Recognition of a Puniceibacterium heat shock protein by a designed minibinder

The target was a heat shock protein from Puniceibacterium sp. IMCC21224: MWRALFLCSLMLSACAADETVFSYGAGERTWELQAVNGAPFPAKVALMFPRPGRIEGQGPCNRFSAAQRVPYPWFEAGPLIVTRLSCPDQQAEAQFLDLLSRMELARVDGDRLILSVWDGDELVFILRPDD

The starting design was a minibinder of 73 residues: QYYIYKVRADGKNYILYASRELDPKDTRYARAILEDEDGVTYPAKAKLKPDGKTIDIEYLKDGVIHAKDFEIV

Co-folded model of the target and the binder:
Amino acid sequence: MWRALFLCSLMLSACAADETVFSYGAGERTWELQAVNGAPFPAKVALMFPRPGRIEGQGPCNRFSAAQRVPYPWFEAGPLIVTRLSCPDQQAEAQFLDLLSRMELARVDGDRLILSVWDGDELVFILRPDD
Amino acid sequence: QYYIYKVRADGKNYILYASRELDPKDTRYARAILEDEDGVTYPAKAKLKPDGKTIDIEYLKDGVIHAKDFEIV
């Protein structure tokens, strides 16, 4: 009797765990892009993880979204869905979206979110201060 | 969601959590996580060698990529 109840509880717990960056400190927070490869980025970019498995964000021109289903510390943006507005910073936006689509690793370090490739580019975001 | 391999190198035991089952015929590295004896985890890439007993693991520790062979135990 006791062991049967214990096993049922364990099976239910195992089915509920989120392993994505959402559950490792990034979830339900707004991350502002500060640097690309250590250099300040010349446009406003916000990145969010509104729920497990999802990316949402705001570039200088457009909103974007994608799936993100690989487990932390790995990162992978699925195909990006992007609105189709033009603005003066559209070239910087395209650069950012291209970089985001190639990121392979995530690290959440206090108020910093670092996205990187295995051996290359790095995006550093900072937690948006409260209004 | 992970395939687990108990592996050994340099007199130490590790746990490798691979994103897919490793196949000695597959020349591609799989995404993985390497856990040391202290429970510290590192992002890793893993490939099972043709001998079916040795895993070639690259792992990121303190900003440095390490590469070596681990024996399945």
């Amino acid at each position: 009797m006791w062991r049967a109840l214990f096993l049922c509880s364990l099976m239910l717990s195992a089915c509920a765990a989120d392993e994505t960056v959402f559950s490792y400190g990034a979830g339900e927070r707004t991350w502002e892009l500060q640097a690309v490869n250590g250099a300040p980025f010349p446009a406003k970019v916000a990145l969010m993880f509104p729920r497990p498995g999802r990316i949402e964000g705001q570039g200088p021109c457009n909103r974007f979204s994608a799936a993100q289903r690989v487990p932390y510390p790995w990162f992978e943006a699925g195909p990006l869905i992007v609105t189709r507005l033009s603005c003066p910073d559209q070239q910087a936006e395209a650069q950012f979206l291209d970089l985001l689509s190639r990121m392979e690793l995530a690290r959440v370090d206090g108020d910093r979110l670092i996205l990187s490739v295995w051996d290359g580019d790095e995006l550093v975001f900072i937690l948006r201060p409260d209004d | 969601q992970y395939y687990i391999y108990k592996v050994r190198a340099d007199g130490k035991n590790y746990i490798l959590y691979a994103s897919r089952e490793l196949d000695p015929k597959d020349t591609r590295y799989a995404r993985a996580i390497l856990e040391d004896e202290d429970g510290v985890t590192y992002p890793a890439k893993a490939k099972l060698k043709p001998d079916g007993k040795t895993i070639d693991i690259e792992y990121l520790k303190d900003g440095v990529i390490h590469a070596k062979d681990f024996e399945i135990v």

The site centred on two target tryptophans, Trp74 and Trp118, in separate loops, with Pro73 and Leu105 nearby. The binder met this largely nonpolar surface mainly through its third to sixth strands. All structures and changes in binding were computed, and none was measured. Each variant was made from, and compared with, the best design up to that point, called the parent sequence.

The first variant changed binder Leu60 to Lys, on the fifth strand, where the leucine lay against target Trp118. Predicted affinity rose, and the change was kept. The lysine preserved the packing and added a hydrogen bond to the Trp118 backbone. Its methylene groups probably stood in for leucine while its amine reached a polar partner.

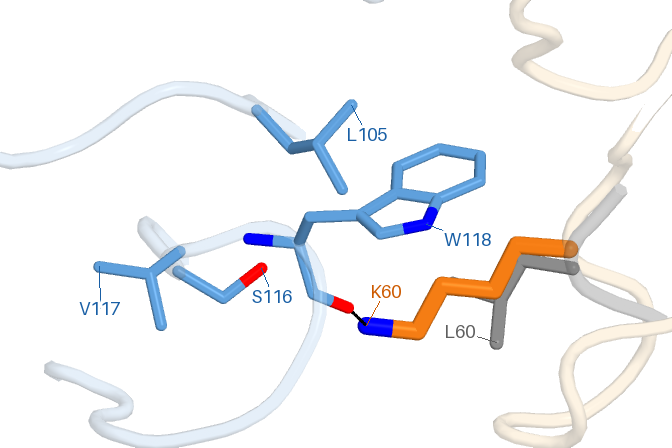
Binder Leu60 to Lys beside target Leu105, Ser116, Val117 and Trp118, with the old side chain gray, the new one orange and target residues blue. Each close-up shows one of several predicted models, with close polar atoms joined by dashes; some don't hold up in repeat predictions, and the text doesn't count them.

Binder Lys60, with its packing and hydrogen bond at target Trp118, was next changed to Asn. The prediction read as a loss in affinity, and lysine stayed. Asparagine still touched Trp118, but the hydrogen bond disappeared, the binder shifted, and its Ile65 left target Asp119. Polarity was apparently insufficient without reach.

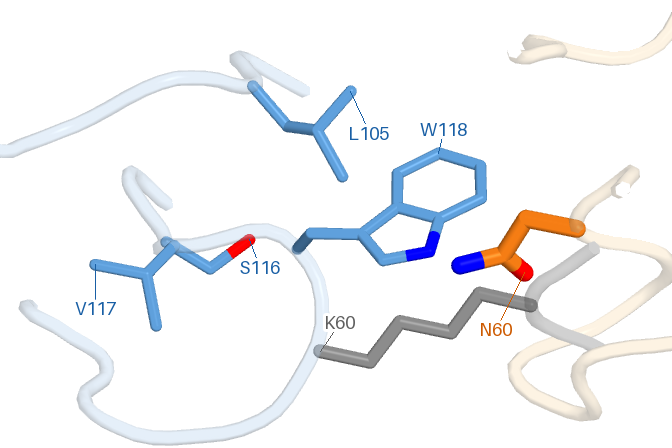
Binder Lys60 to Asn, with target Leu105, Ser116, Val117 and Trp118.

On the third strand, binder Ile33, which rested on target Pro73, was changed to Ala. Computed affinity stood about level with that of the parent sequence, which was retained. In a shifted pose, alanine touched target Pro73 and Trp2, while target Trp118 gained contact with binder Pro43 and lost a hydrogen bond from binder Glu58. These exchanges may have cancelled out.

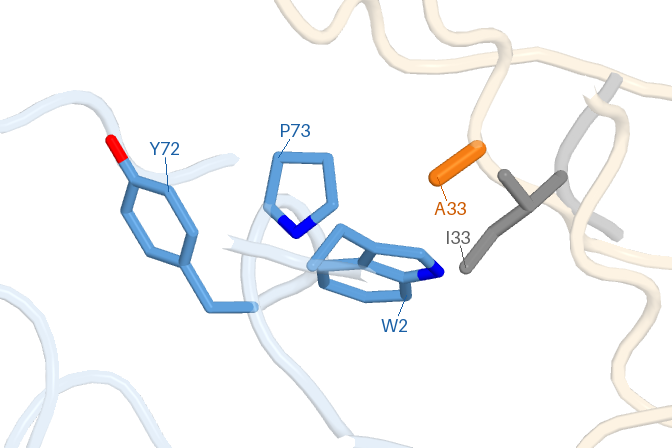
Binder Ile33 to Ala, with target Trp2, Tyr72 and Pro73.

Changing binder Lys60 to Phe replaced the side chain bonded to the target's Trp118 backbone with an aromatic ring. Binding was predicted to be far looser, and the variant was set aside. No reliable bound arrangement emerged. A rigid ring with no hydrogen bond donor may have fitted poorly where leucine, asparagine and the flexible lysine had all found room.

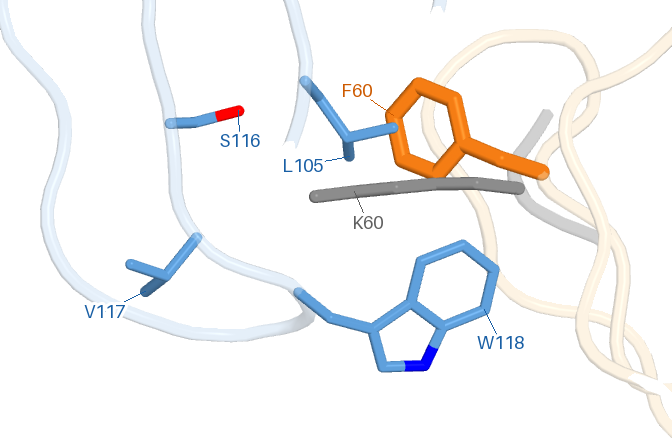
Binder Lys60 to Phe, with target Leu105, Ser116, Val117 and Trp118.

Binder Ala44, on the fourth strand, only grazed target Trp74 and Trp118, and was changed to Trp. Modelled binding worsened greatly, so alanine remained. The binder could not be placed with confidence. The indole probably demanded space that was unavailable, either at the interface or within the binder's own fold.

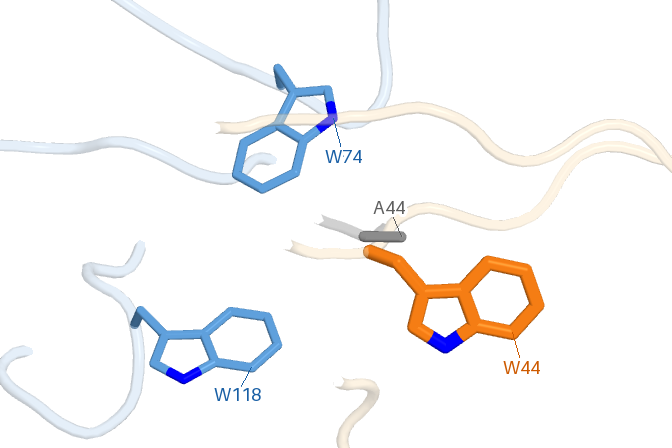
Binder Ala44 to Trp, with target Trp74 and Trp118.

The neighbouring binder residue, Lys45, lay against both target Trp74 and Trp118 and was changed to Ser. Next to the parent sequence, this variant was expected to bind far worse, and it was dropped. Its position on the target was uncertain. Lysine can offer aromatic rings a long hydrocarbon stem and a positive charge, and the loss of either could have been responsible.

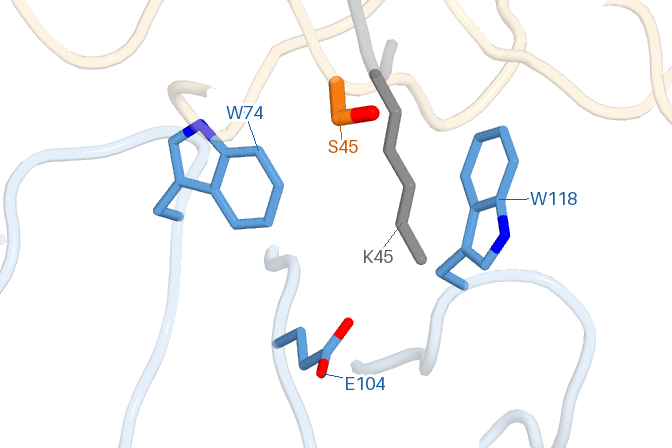
Binder Lys45 to Ser, with target Trp74, Glu104 and Trp118.

One variant combined binder Ala32 to Met with Lys45 to Tyr. The backbone of Ala32, on the third strand, had hydrogen-bonded to target Trp74, and Lys45 had contacted both central tryptophans. Predicted affinity fell sharply, and neither change was kept. No dependable complex was obtained. Losing the lysine was a plausible cause, given the serine result, but crowding by methionine could not be excluded.

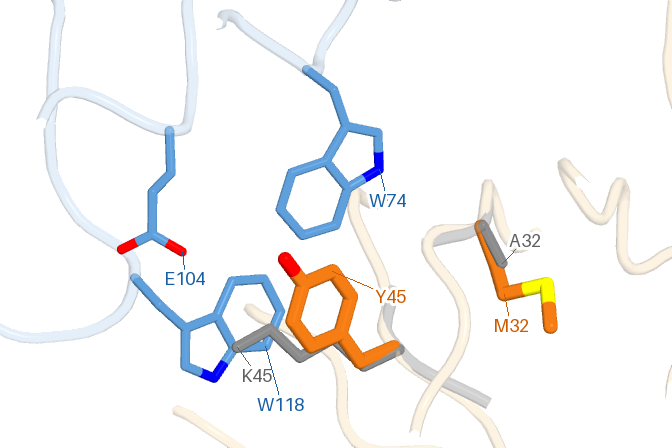
Binder Ala32 to Met and Lys45 to Tyr, laid onto the earlier design's pose, with target Trp74, Glu104 and Trp118.

Binder Tyr17, a second-strand residue without lasting target contact, was changed to Ala. The calculation suggested no real difference in affinity, and the parent sequence stood. The binder moved, and the alanine just brushed target Leu7. The tyrosine ring seemed to contribute little to recognition.

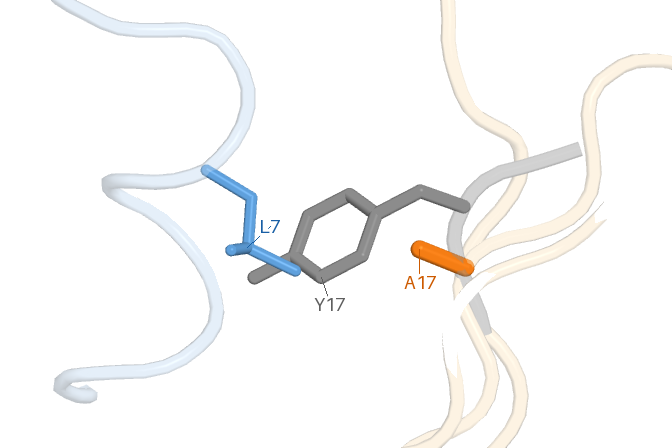
Binder Tyr17 to Ala, with target Leu7.

Binder Arg31, on the third strand, leaned on target Trp74 and formed a salt bridge with target Glu76. After a change to Lys, predicted affinity stood roughly where it had been, and arginine was retained. Lysine kept the Trp74 contact without the salt bridge, and binder Pro43 gained contact with target Trp118. That ion pair appeared dispensable, as exposed ones often are.

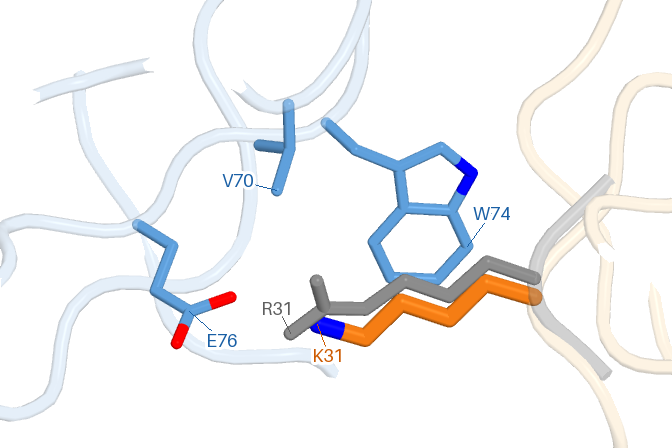
Binder Arg31 to Lys, with target Val70, Trp74 and Glu76.

At the binder's amino terminus, Gln1, in marginal contact with target Glu19, was changed to Lys. The variant was practically indistinguishable from the parent sequence in computed binding and was not adopted. Lysine found no steady partner, although binder Pro43 again met target Trp118. A chain end was perhaps too mobile to hold a salt bridge.

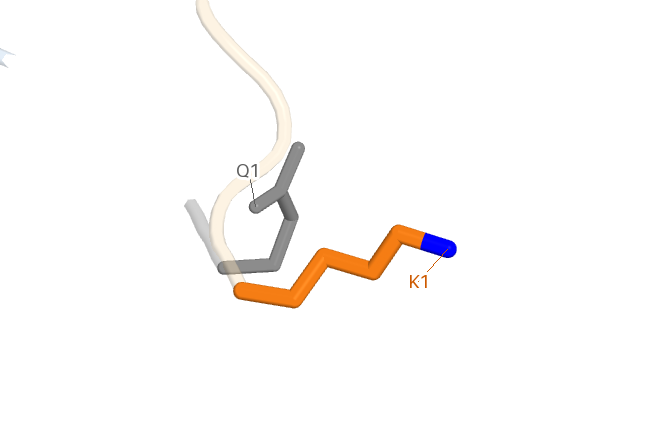
Binder Gln1 to Lys, with no target residue close enough to be drawn.

Binder Arg31 and Ala32 were then both changed to Glu. Each had engaged target Trp74, and the arginine had also paired with target Glu76. Predicted binding worsened severely, and the pair was discarded. The variant had no convincing docked position. Repulsion from Glu76, lost packing or added bulk at position 32 could each have contributed, and the two changes were not tested separately.

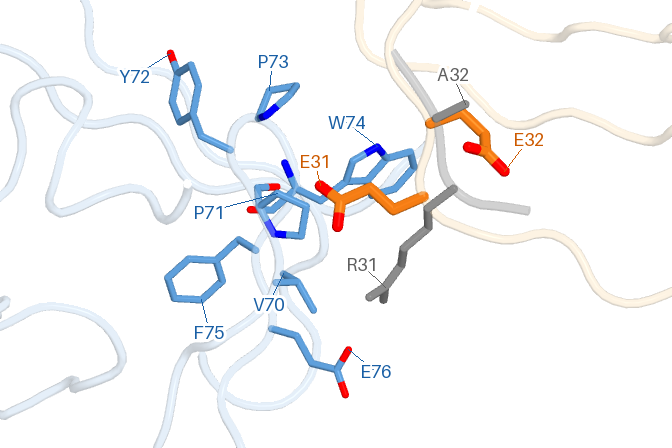
Binder Arg31 to Glu and Ala32 to Glu, laid onto the earlier design's pose, with target Val70 through Glu76.

Another variant joined binder Tyr2 to Trp with Tyr17 to Gln. Tyr2, on the first strand, had rested on target Pro71, whereas Tyr17 had no regular partner. This variant was predicted to bind better than the parent sequence, and both changes were carried forward. The new tryptophan lay on Pro71, and Gln17 stayed out of steady contact.

The pose also shifted. Binder Lys25 hydrogen-bonded to the backbone of target Arg102 and binder Pro43 met target Trp118, but binder Arg31 lost target Glu76, and binder Asp23 approached the like-charged target Glu104. A broader aromatic face against proline was a reasonable explanation for the gain, although neither change could be credited alone.

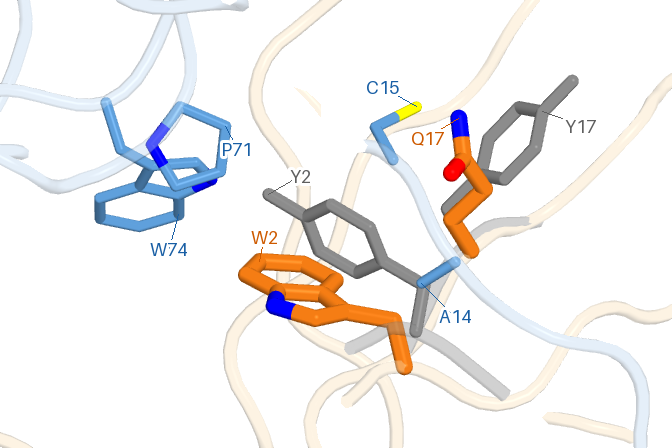
Binder Tyr2 to Trp and Tyr17 to Gln, with the old binder laid onto the new pose, beside target Ala14, Cys15, Pro71 and Trp74.

Binder Pro43, on the fourth strand, now touched target Pro73, Trp74, Leu105 and Trp118. When it was changed to Ala, modelled affinity held about steady, and proline stayed. Alanine kept only Pro73 and Trp74, but binder Lys60 picked up Leu105, which may have compensated for the smaller side chain.

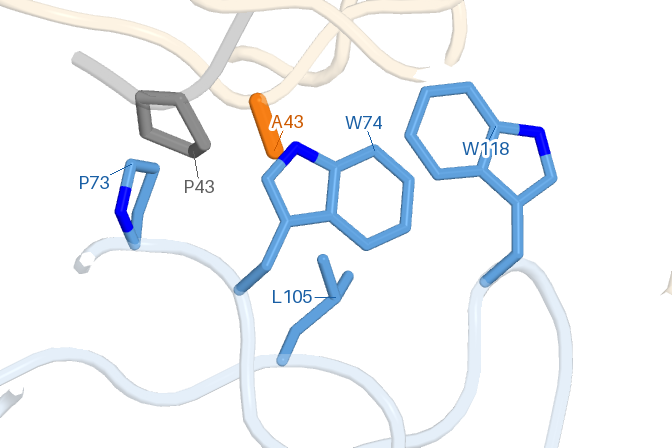
Binder Pro43 to Ala, with target Pro73, Trp74, Leu105 and Trp118.

On the same strand, binder Thr41, which lacked a persistent target contact, was changed to Pro. The prediction pointed to a gain in affinity, and this variant became the parent sequence. Proline settled against target Tyr72, and in the shifted pose binder Asp62 formed a salt bridge with target Arg107. The binder's Asp23 moved away from target Glu104, and its Lys25 lost the bond to target Arg102. Proline pairs well with aromatic rings, so packing and better charge placement probably both helped.

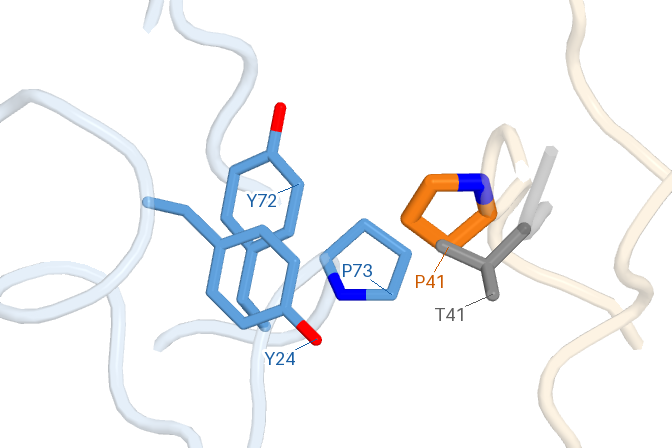
Binder Thr41 to Pro, with target Tyr24, Tyr72 and Pro73.

Binder Tyr29, in a loop with no stable hold on the target, was changed to Arg. Expected affinity stood about level with that of the parent sequence, and the change was not kept. Arginine likewise found no partner. A salt bridge that binder Arg31 had by then formed with target Glu104 was lost, seemingly at little cost.

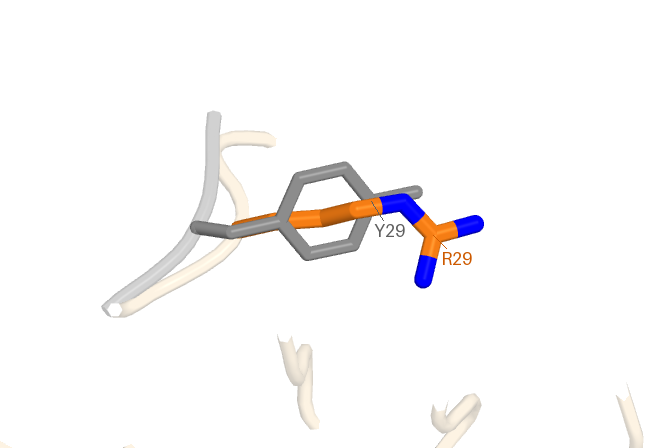
Binder Tyr29 to Arg, with no target residue near enough to be drawn.

Binder Arg31 to Lys was tried again, now with the arginine lying on target Trp74 and paired with target Glu104. Predicted binding was hard to tell from that of the parent sequence, which was retained. Lysine again kept the packing and gave up the salt bridge, while binder Ile33 gained contact with Trp74. A long, positive side chain seemed sufficient in both settings.

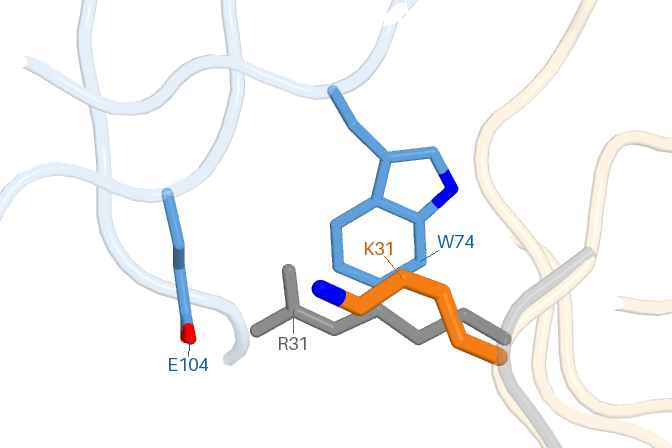
Binder Arg31 to Lys, with target Trp74 and Glu104.

Binder Tyr59, on the fifth strand, only skimmed target Trp118 and was changed to Phe. Computed binding worsened, and tyrosine was kept. Phenylalanine made the same faint contact, and binder Arg31 lost its bridge to target Glu104. Since that loss had been tolerated in other variants, the contacts did not explain the result.

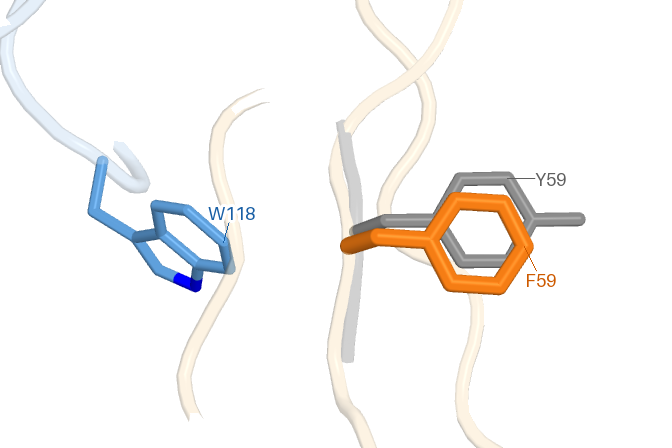
Binder Tyr59 to Phe, with target Trp118.

The best design carried Tyr2 to Trp, Tyr17 to Gln, Thr41 to Pro and Leu60 to Lys. It was predicted to bind far better than the starting design, and its interface was modelled with confidence.

Its sequence was: QWYIYKVRADGKNYILQASRELDPKDTRYARAILEDEDGVPYPAKAKLKPDGKTIDIEYKKDGVIHAKDFEIV

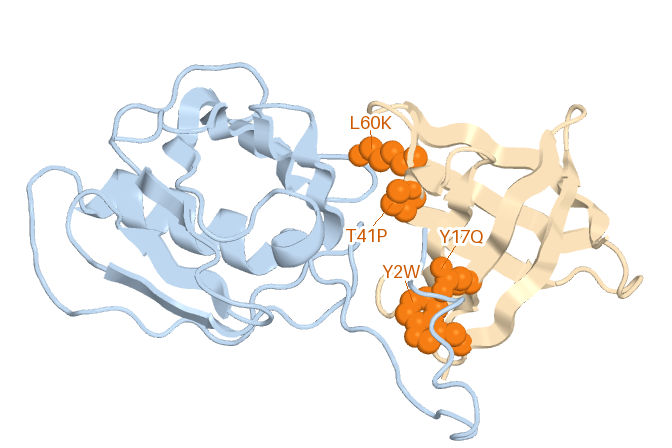
The whole final complex, with the target pale blue, the binder pale orange and side chains that differ from the start as orange spheres.

The predictions favored a binder that met the target's Trp74 and Trp118 with long, flexible, positive side chains: Arg or Lys at position 31, Lys at 45, and Lys at 60, whose amine ultimately reached the backbone of target Val117 and Trp118. They also favored prolines paired with aromatic rings, with binder Pro41 on target Tyr72 and binder Trp2, introduced together with Gln17, on target Pro71. The binder's Ala32 backbone bond, its Asp62 salt bridge and packing by Ile33, Pro43 and Ile65 completed the interface, although positions 33 and 43 each tolerated alanine.

The predictions disfavored Asn or Phe at binder position 60, Ser at 45, Trp at 44 and removal of the Tyr59 hydroxyl, as well as Met32 combined with Tyr45 and paired glutamates at 31 and 32. Every variant that put an aromatic ring at position 44, 45 or 60 fared far worse, so this aromatic site appeared best served there by a small residue and two slender lysines.